Researcher: The target is an iron-sulfur cluster assembly accessory protein from Alphaproteobacteria: MTHDFSLSSGAKKRISEILSEQNKDTAEKSGVRILVDSGGCNGFQYKFSVDTTNTAEDIIIEEDGAIVIIDKISLDLLKGSELQYEDELMGAHFKIKNPNAASSCGCGNSFSLADEE

The starting nanobody, numbered sequentially along its chain, is: QVQLQESGGGLVQAGGSLRLSCATSTHISSLFPMAWFRQAPGKEREFVAVLGASDDRTDYANSVKNRFTISRDNAKNTVYLQMNSLKPEDTAVYYCAAQDILNVDGGRPTFTNWGQGTQVTVSS

Structure prediction before any mutation:
């Protein structure tokens, strides 16, 4: 089953590194949760956290040691998106390339949906 | 959530040295980019030095190159700023910062977690 959400090789590598460090202190598998929440300069924003819990409303994407958790509502807003990682010394961050976004602010961490004009 | 605490500031004569420490509450220094910034009275906060999360990449403001060195000791969850050949213009409050790529709100994250600052005063 495809979830129409992909992880770049850089994102997979970075997530697996983060989770490896987190799992040193626990036996439970953790994952990086991606949440699309209201707010930000364009009405929606992406939020990232480490989570060890999930529900039936979550979709789990596991590739090459990277585990990503996305609730179904957030995933609907992320269809066709790719999670990327920018490894810049002064601005390393996760980034979402979202084809559903009509605009994003200069930071890339918020977006608006394509408007019906 | 991630807390940063600076120490090691103080009064020092021009030409002297200080080492600042930034203790972190987690293994953050091994996971995220870490940096030092400073703010002199009446000036905007300015970049001093940055250290990459998983490698030895560093960068420095031109005003401190070859005098300041950023480093880390991940066993102690601590980042350091070694300041040599200090000048009166280095007088400022020095802040440790971390780029927490996992708890980013709104916009492109640069450095989202900051310590309280430690005063460095360099007398002539």
């Amino acid at each position: 089953m495809t979830h129409d959400f992909s992880l770049s090789s850089g994102a997979k590598k970075r997530i697996s590194e983060i989770l490896s460090e987190q799992n040193k202190d626990t036996a439970e598998k953790s994952g990086v949760r991606i949440l699309v929440d209201s707010g930000g300069c364009n009405g929606f924003q992406y939020k990232f956290s480490v989570d060890t819990t999930n529900t039936a409303e979550d979709i789990i994407i596991e590739e090459d040691g990277a585990i990503v958790i996305i609730d179904k509502i957030s995933l609907d807003l992320l269809k066709g998106s790719e999670l990327q990682y920018e490894d810049e010394l002064m601005g390393a961050h996760f980034k979402i390339k979202n084809p559903n976004a009509a605009s994003s602010c200069g930071c890339g961490n918020s977006f608006s949906l394509a408007d019906e004009e | 959530q991630v807390q940063l605490q600076e120490s090691g500031g103080g009064l020092v004569q021009a030409g002297g040295s200080l080492r600042l420490s930034c203790a972190t509450s987690t293994h953050i220094s091994s996971l995220f980019p870490m940096a030092w910034f400073r703010q002199a009275p009446g000036k905007e906060r300015e970049f001093v030095a940055v250290l990459g999360a998983s490698d030895d990449r560093t960068d420095y403001a031109n005003s401190v190159k070859n005098r300041f060195t950023i480093s880390r000791d991940n066993a102690k969850n601590t980042v350091y700023l070694q300041m040599n050949s200090l000048k009166p213009e280095d007088t400022a409050v020095y802040y440790c910062a971390a780029q927490d790529i996992l708890n980013v709100d709104g916009g492109r994250p640069t450095f989202t977690n900051w310590g309280q600052g430690t005063q460095v005063t360099v007398s002539s």

How does it sit on the target?

Modeller: The predictions give it no dependable placement. All structures and binding effects here are inferred by computation, not observed.

Researcher: Suppose I say that Pro33Tyr, in the binder's CDR1, would impair recognition of the target. True?

Modeller: True, predicted recognition is poorer. Neither proline nor the large aromatic ring gives a reliable pose, so contacts cannot say why. The starting design remains our reference, the best so far.

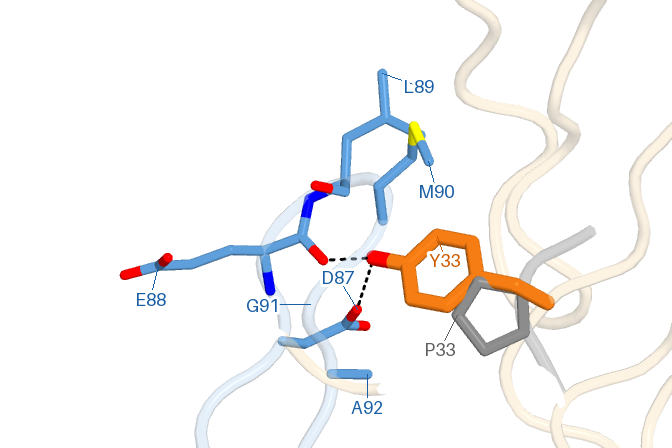
Pro33Tyr near target residues Asp87 to Ala92, with the old side chain gray, the new one orange and the target blue. Dashes in these pictures mark polar contacts in a single prediction; some don't hold up in repeat predictions, and the text doesn't count them.

Researcher: Does combining Arg57Lys in CDR2 with Asp105Tyr and Pro109Met in CDR3 raise, lower or preserve binding?

Modeller: It lowers predicted binding. The pose stays uncertain, and no mutation can be singled out. None is kept.

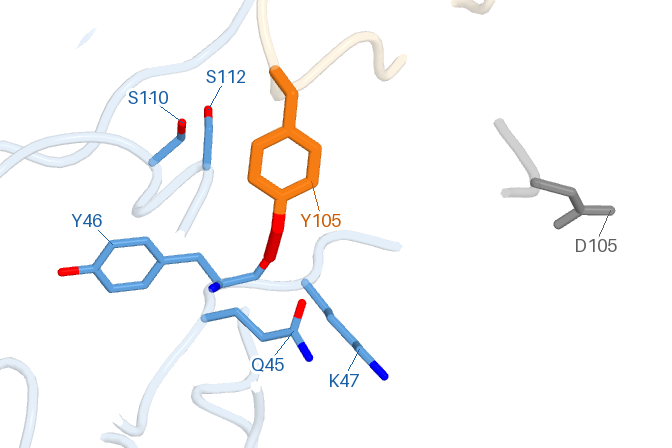
Asp105Tyr near target Gln45, Tyr46 and Lys47, with the old binder laid onto the new pose.

Researcher: Is binding better after Gly52Ser and Arg57Tyr in CDR2, or not?

Modeller: Not better; it is predicted to be worse. These add a hydroxyl and remove a positive charge, but there is still no trustworthy interface to interpret. The reference stands.

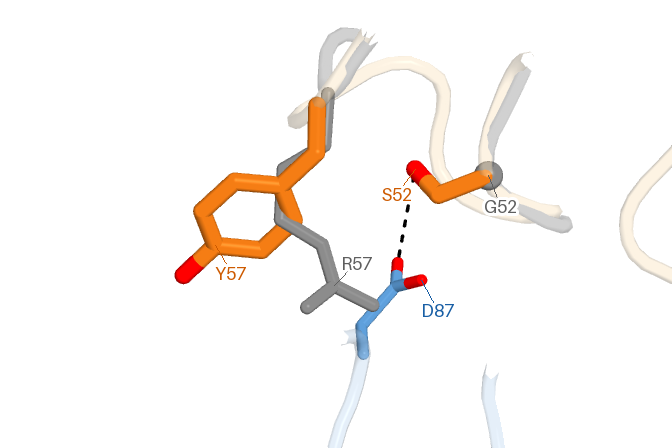
Arg57Tyr and Gly52Ser with target Asp87, the old binder laid onto the new pose.

Researcher: Would Pro33Ile be a gain or a loss?

Modeller: A large predicted gain. The binder now settles into a defined pose, with Ile33 against the target's loop residues Met90 and Ala92. A branched hydrocarbon probably fits this nonpolar patch better than proline's short ring or tyrosine's bulk. This becomes the reference.

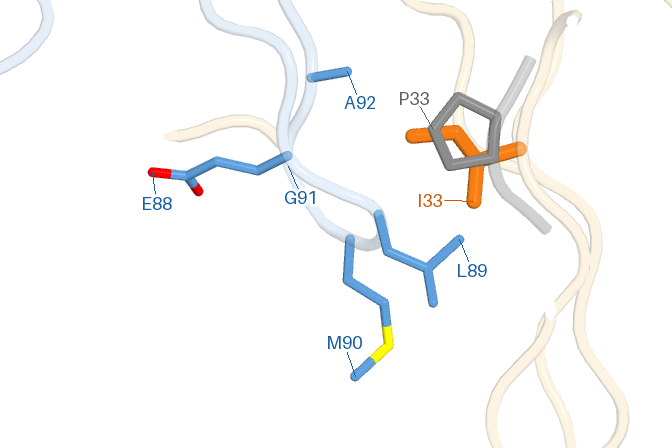
Pro33Ile beside target Leu89, Met90, Gly91 and Ala92.

Researcher: Leu31Ile and Ile33Lys in CDR1, with Asp105Ser in CDR3, would impair recognition. True?

Modeller: True, and severely, in the prediction. The pose dissolves. In the reference, Leu31 meets the target's helical Ile18, Ile33 meets Met90 and Ala92, and Asp105 has no lasting partner. Putting lysine's charge on a nonpolar patch is a plausible cause, though it isn't isolated. We keep the reference.

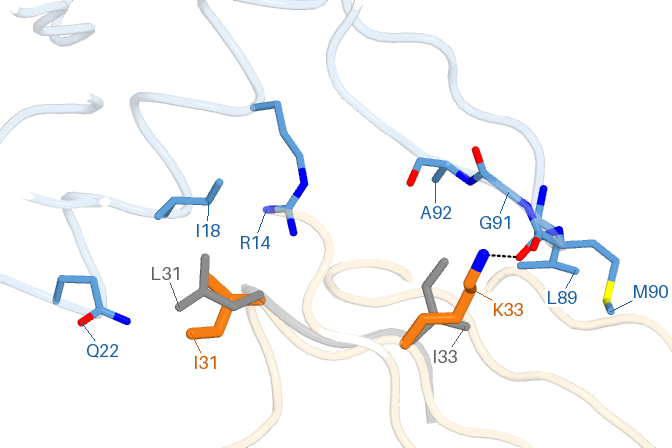
Ile33Lys and Leu31Ile with target Ile18, Met90 and Ala92.

Researcher: Does Ser29Phe in CDR1 raise, lower or preserve binding?

Modeller: It roughly preserves predicted binding. Ser29 hydrogen-bonds to target Glu21, and Phe29 still does so through its backbone, which may make the hydroxyl dispensable. The binder's Leu31 also reaches target Val50, without evident benefit. The reference keeps serine.

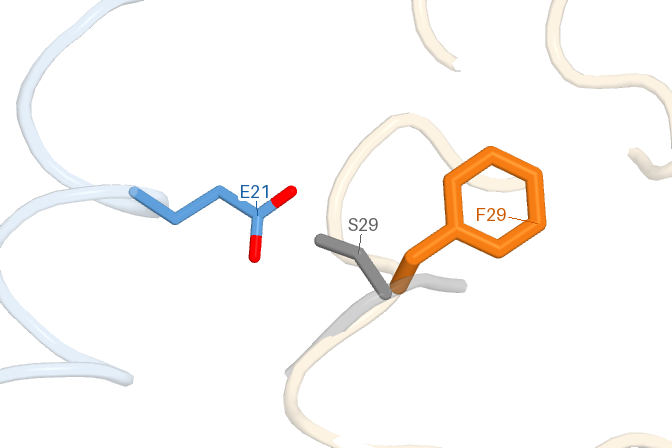
Ser29Phe beside target Glu21.

Researcher: Is binding better after Val50Ala in CDR2 and Pro109His in CDR3?

Modeller: No, the prediction is worse. The binder's Val50 covers target Leu89 and Met90, whereas the shorter alanine reaches only Met90. Pro109 rests against target Gly91 and His93, and histidine holds neither. The binder's Asp59 picks up Leu89, apparently too little compensation. Either loss could matter, and both mutations are dropped.

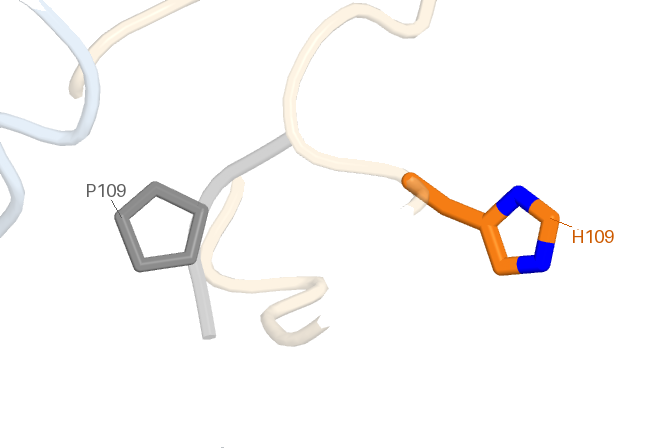
Pro109His, with the old binder laid onto the new pose and no target residue near enough to draw.

Researcher: Would Leu102Arg with Pro109Glu, both in CDR3, be a gain or a loss?

Modeller: A heavy predicted loss, leaving no reliable pose. Leu102 normally lies against the target's strand residues Phe48, Ser49 and Phe94, and Pro109 against Gly91 and His93. Charged groups are costly to strip of water, so either replacement may suit these surfaces poorly. Neither is kept.

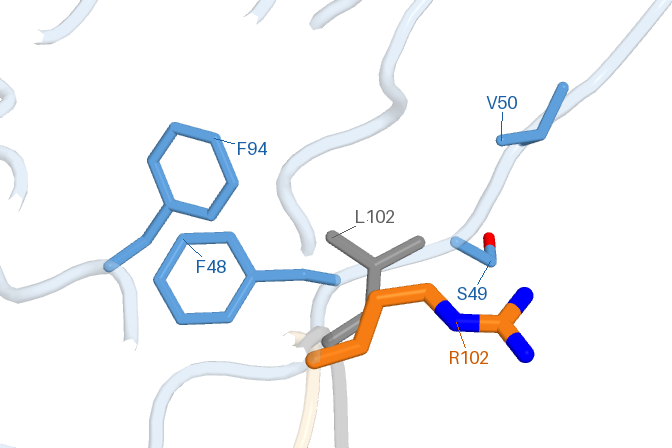
Leu102Arg with target Phe48, Ser49, Val50 and Phe94, the variant laid onto the earlier pose.

Researcher: Ser30Tyr in CDR1 plus Gly52Arg in CDR2 would impair recognition. True?

Modeller: True, computed recognition falls sharply, and the placement becomes uncertain. Ser30 nestles against the target's helix at Ile18 and Glu21, hydrogen-bonding to Glu21 and, through its backbone, to Arg14. Gly52 just grazes target Leu89. Both replacements are much larger, so crowding at either site is plausible. The reference stands.

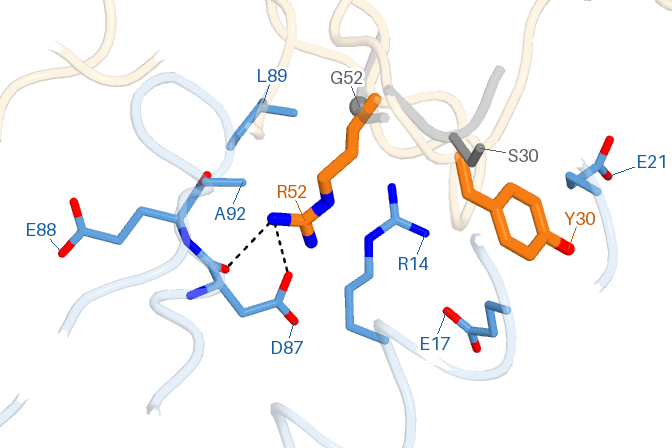
Ser30Tyr and Gly52Arg with target Arg14, Glu17, Glu21, Asp87 and Leu89.

Researcher: Does Ser29Phe, together with Gln99Arg and Thr112Asn in CDR3, raise, lower or preserve binding?

Modeller: It raises predicted binding. Gln99 hydrogen-bonds to the backbone of target Gly91; Arg99 instead bonds to the backbone of Met90 and Ala92 while lying along Gly91. Arginine's long, donor-rich side chain suits exposed carbonyls. Phe29 keeps a backbone bond to Glu21, and neither residue at 112 engages the target steadily.

CDR1 also shifts: Ile28 gains target Glu21 and Gln22, while Ser30 loses its packing against Ile18 and Glu21, and Ile33 loses Ala92. Since Ser29Phe alone is neutral, Arg99 is a likely contributor, but it isn't tested separately. All three enter the reference.

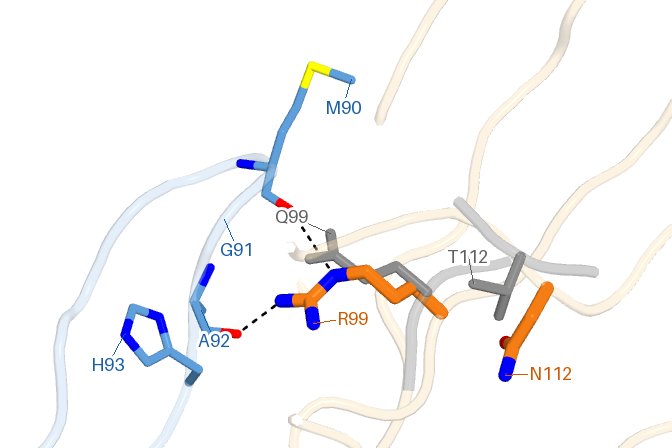
Gln99Arg and Thr112Asn, with target Met90, Gly91, Ala92 and His93.

Researcher: Is binding better after Phe111Ile in CDR3?

Modeller: Not better; the prediction is about unchanged. Phe111 touches target Met90 and isoleucine doesn't hold that contact, suggesting it is dispensable. The reference retains phenylalanine.

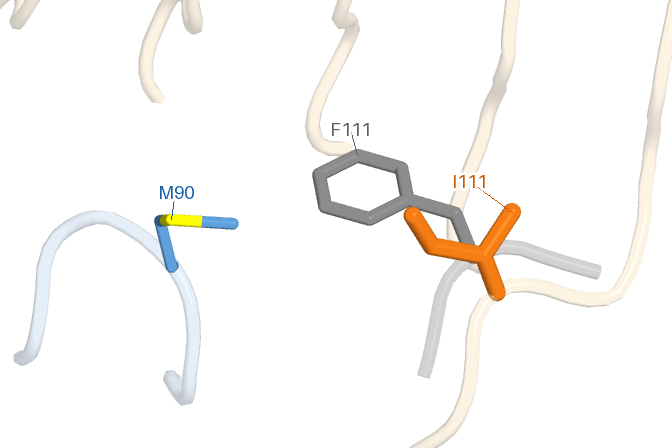
Phe111Ile near target Met90.

Researcher: Would Ala53Val with Ser54Gly in CDR2 be a gain or a loss?

Modeller: A predicted gain. Ala53 only brushes target Arg14, while Ser54 lies against it. Afterwards the roles swap, with Val53 making the close contact. Valine may suit the hydrocarbon stretch of that arginine, and glycine may give it room.

In CDR1, His27 takes over from Ile28 at target Glu21 and Gln22, and Ser30 regains Ile18 but loses a hydrogen bond to Glu21. The credit belongs to the pair, and both join the reference.

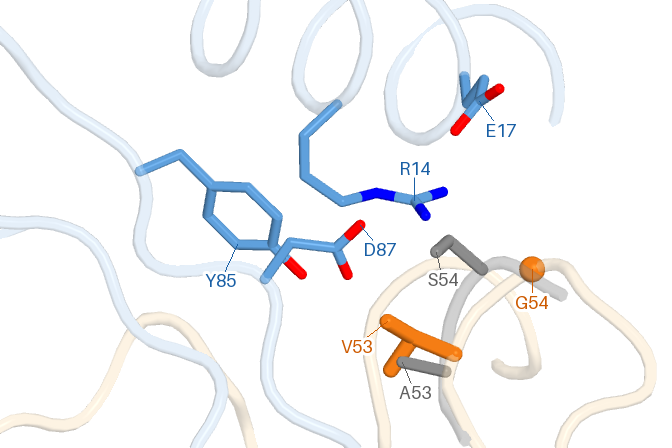
Ala53Val and Ser54Gly with target Arg14, Glu17, Tyr85 and Asp87.

Researcher: Asp59Ser in CDR2 with Ile101Leu in CDR3 would impair recognition. True?

Modeller: True, modelled recognition declines. Position 59 only skims target Leu89 either way. Ile101 fits among target Arg14, Tyr85, Ala92 and Phe94, but leucine loses the aromatic partners. The two are isomers, so branching may matter, although Asp59Ser could contribute. Neither is kept.

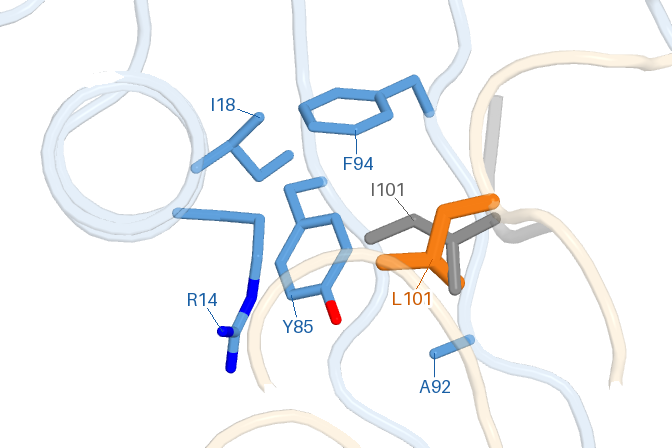
Ile101Leu with target Arg14, Ile18, Tyr85, Ala92 and Phe94.

Researcher: Does restoring the starting residues through Phe29Ser, Ile33Pro and Val53Ala raise, lower or preserve binding?

Modeller: It lowers predicted binding greatly. Position 29 loses its bond to target Glu21, position 33 trades firm contact with Met90 for a glancing touch on that loop, and position 53 loosens from Arg14. CDR1 rearranges, with Ser30 releasing Arg14 and Ile18 as Leu31 engages Arg14 and Glu17. Given the effect of Pro33Ile alone, losing isoleucine is probably a major factor. The reference holds.

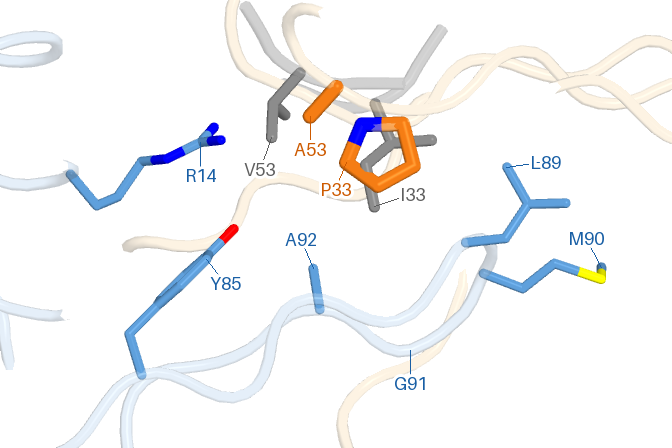
Ile33Pro and Val53Ala with target Arg14, Tyr85, Leu89, Met90 and Ala92.

Researcher: Is binding better after Gly54Leu in CDR2?

Modeller: No, it is predicted to be worse. Gly54 lightly touches target Arg14, while leucine presses against Glu17. A greasy side chain beside a carboxylate may be a poor match, or the loop may need glycine's flexibility. Glycine stays.

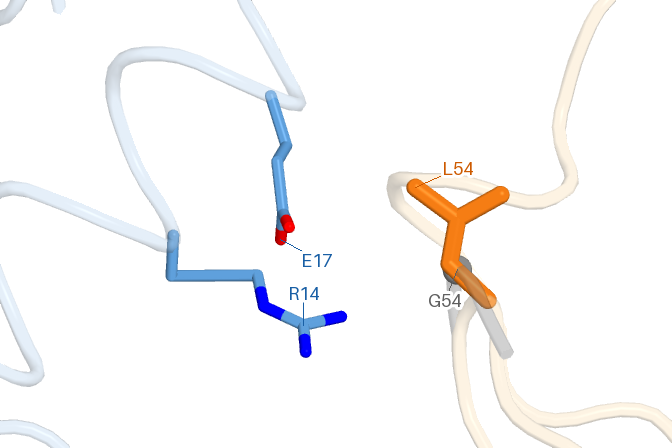
Gly54Leu near target Arg14 and Glu17.

Researcher: Which design is best overall?

Modeller: The one carrying Ser29Phe, Pro33Ile, Ala53Val, Ser54Gly, Gln99Arg and Thr112Asn. It has a confidently modelled interface and far better predicted binding than the start: QVQLQESGGGLVQAGGSLRLSCATSTHIFSLFIMAWFRQAPGKEREFVAVLGVGDDRTDYANSVKNRFTISRDNAKNTVYLQMNSLKPEDTAVYYCAARDILNVDGGRPTFNNWGQGTQVTVSS

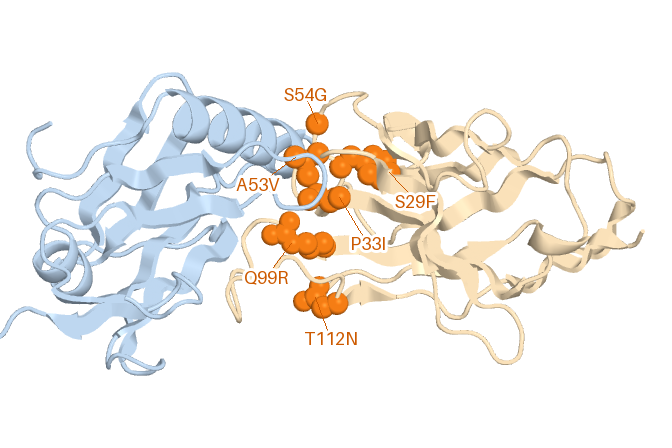
The final complex, with the target pale blue, the binder pale orange and the mutated side chains as orange spheres.

Researcher: What does this target want from a binder?

Modeller: The predictions favor nonpolar cover for its Leu89 to Ala92 loop, above all from the binder's Ile33, supported by Phe47, Val50 and Pro109, with Arg99 bonding to the loop's backbone. They favor hydrophobic Ile101 and Leu102 against the target's aromatic strand residues Tyr85, Phe94 and Phe48. Along the target's helix, they favor a small Ser30, nonpolar Leu31 and Val53, and glycine at 54. The binder's Arg57 forms a salt bridge with target Asp87, though nearby Asp55 may repel that same residue.

Positions 29 and 111 look tolerant. The predictions argue against proline or tyrosine at 33 and leucine at 54. From combined mutations, and so less certainly, they also discourage charges at 33, 102 and 109, bulk at 30 and 52, shortening Val50 and reshaping Ile101.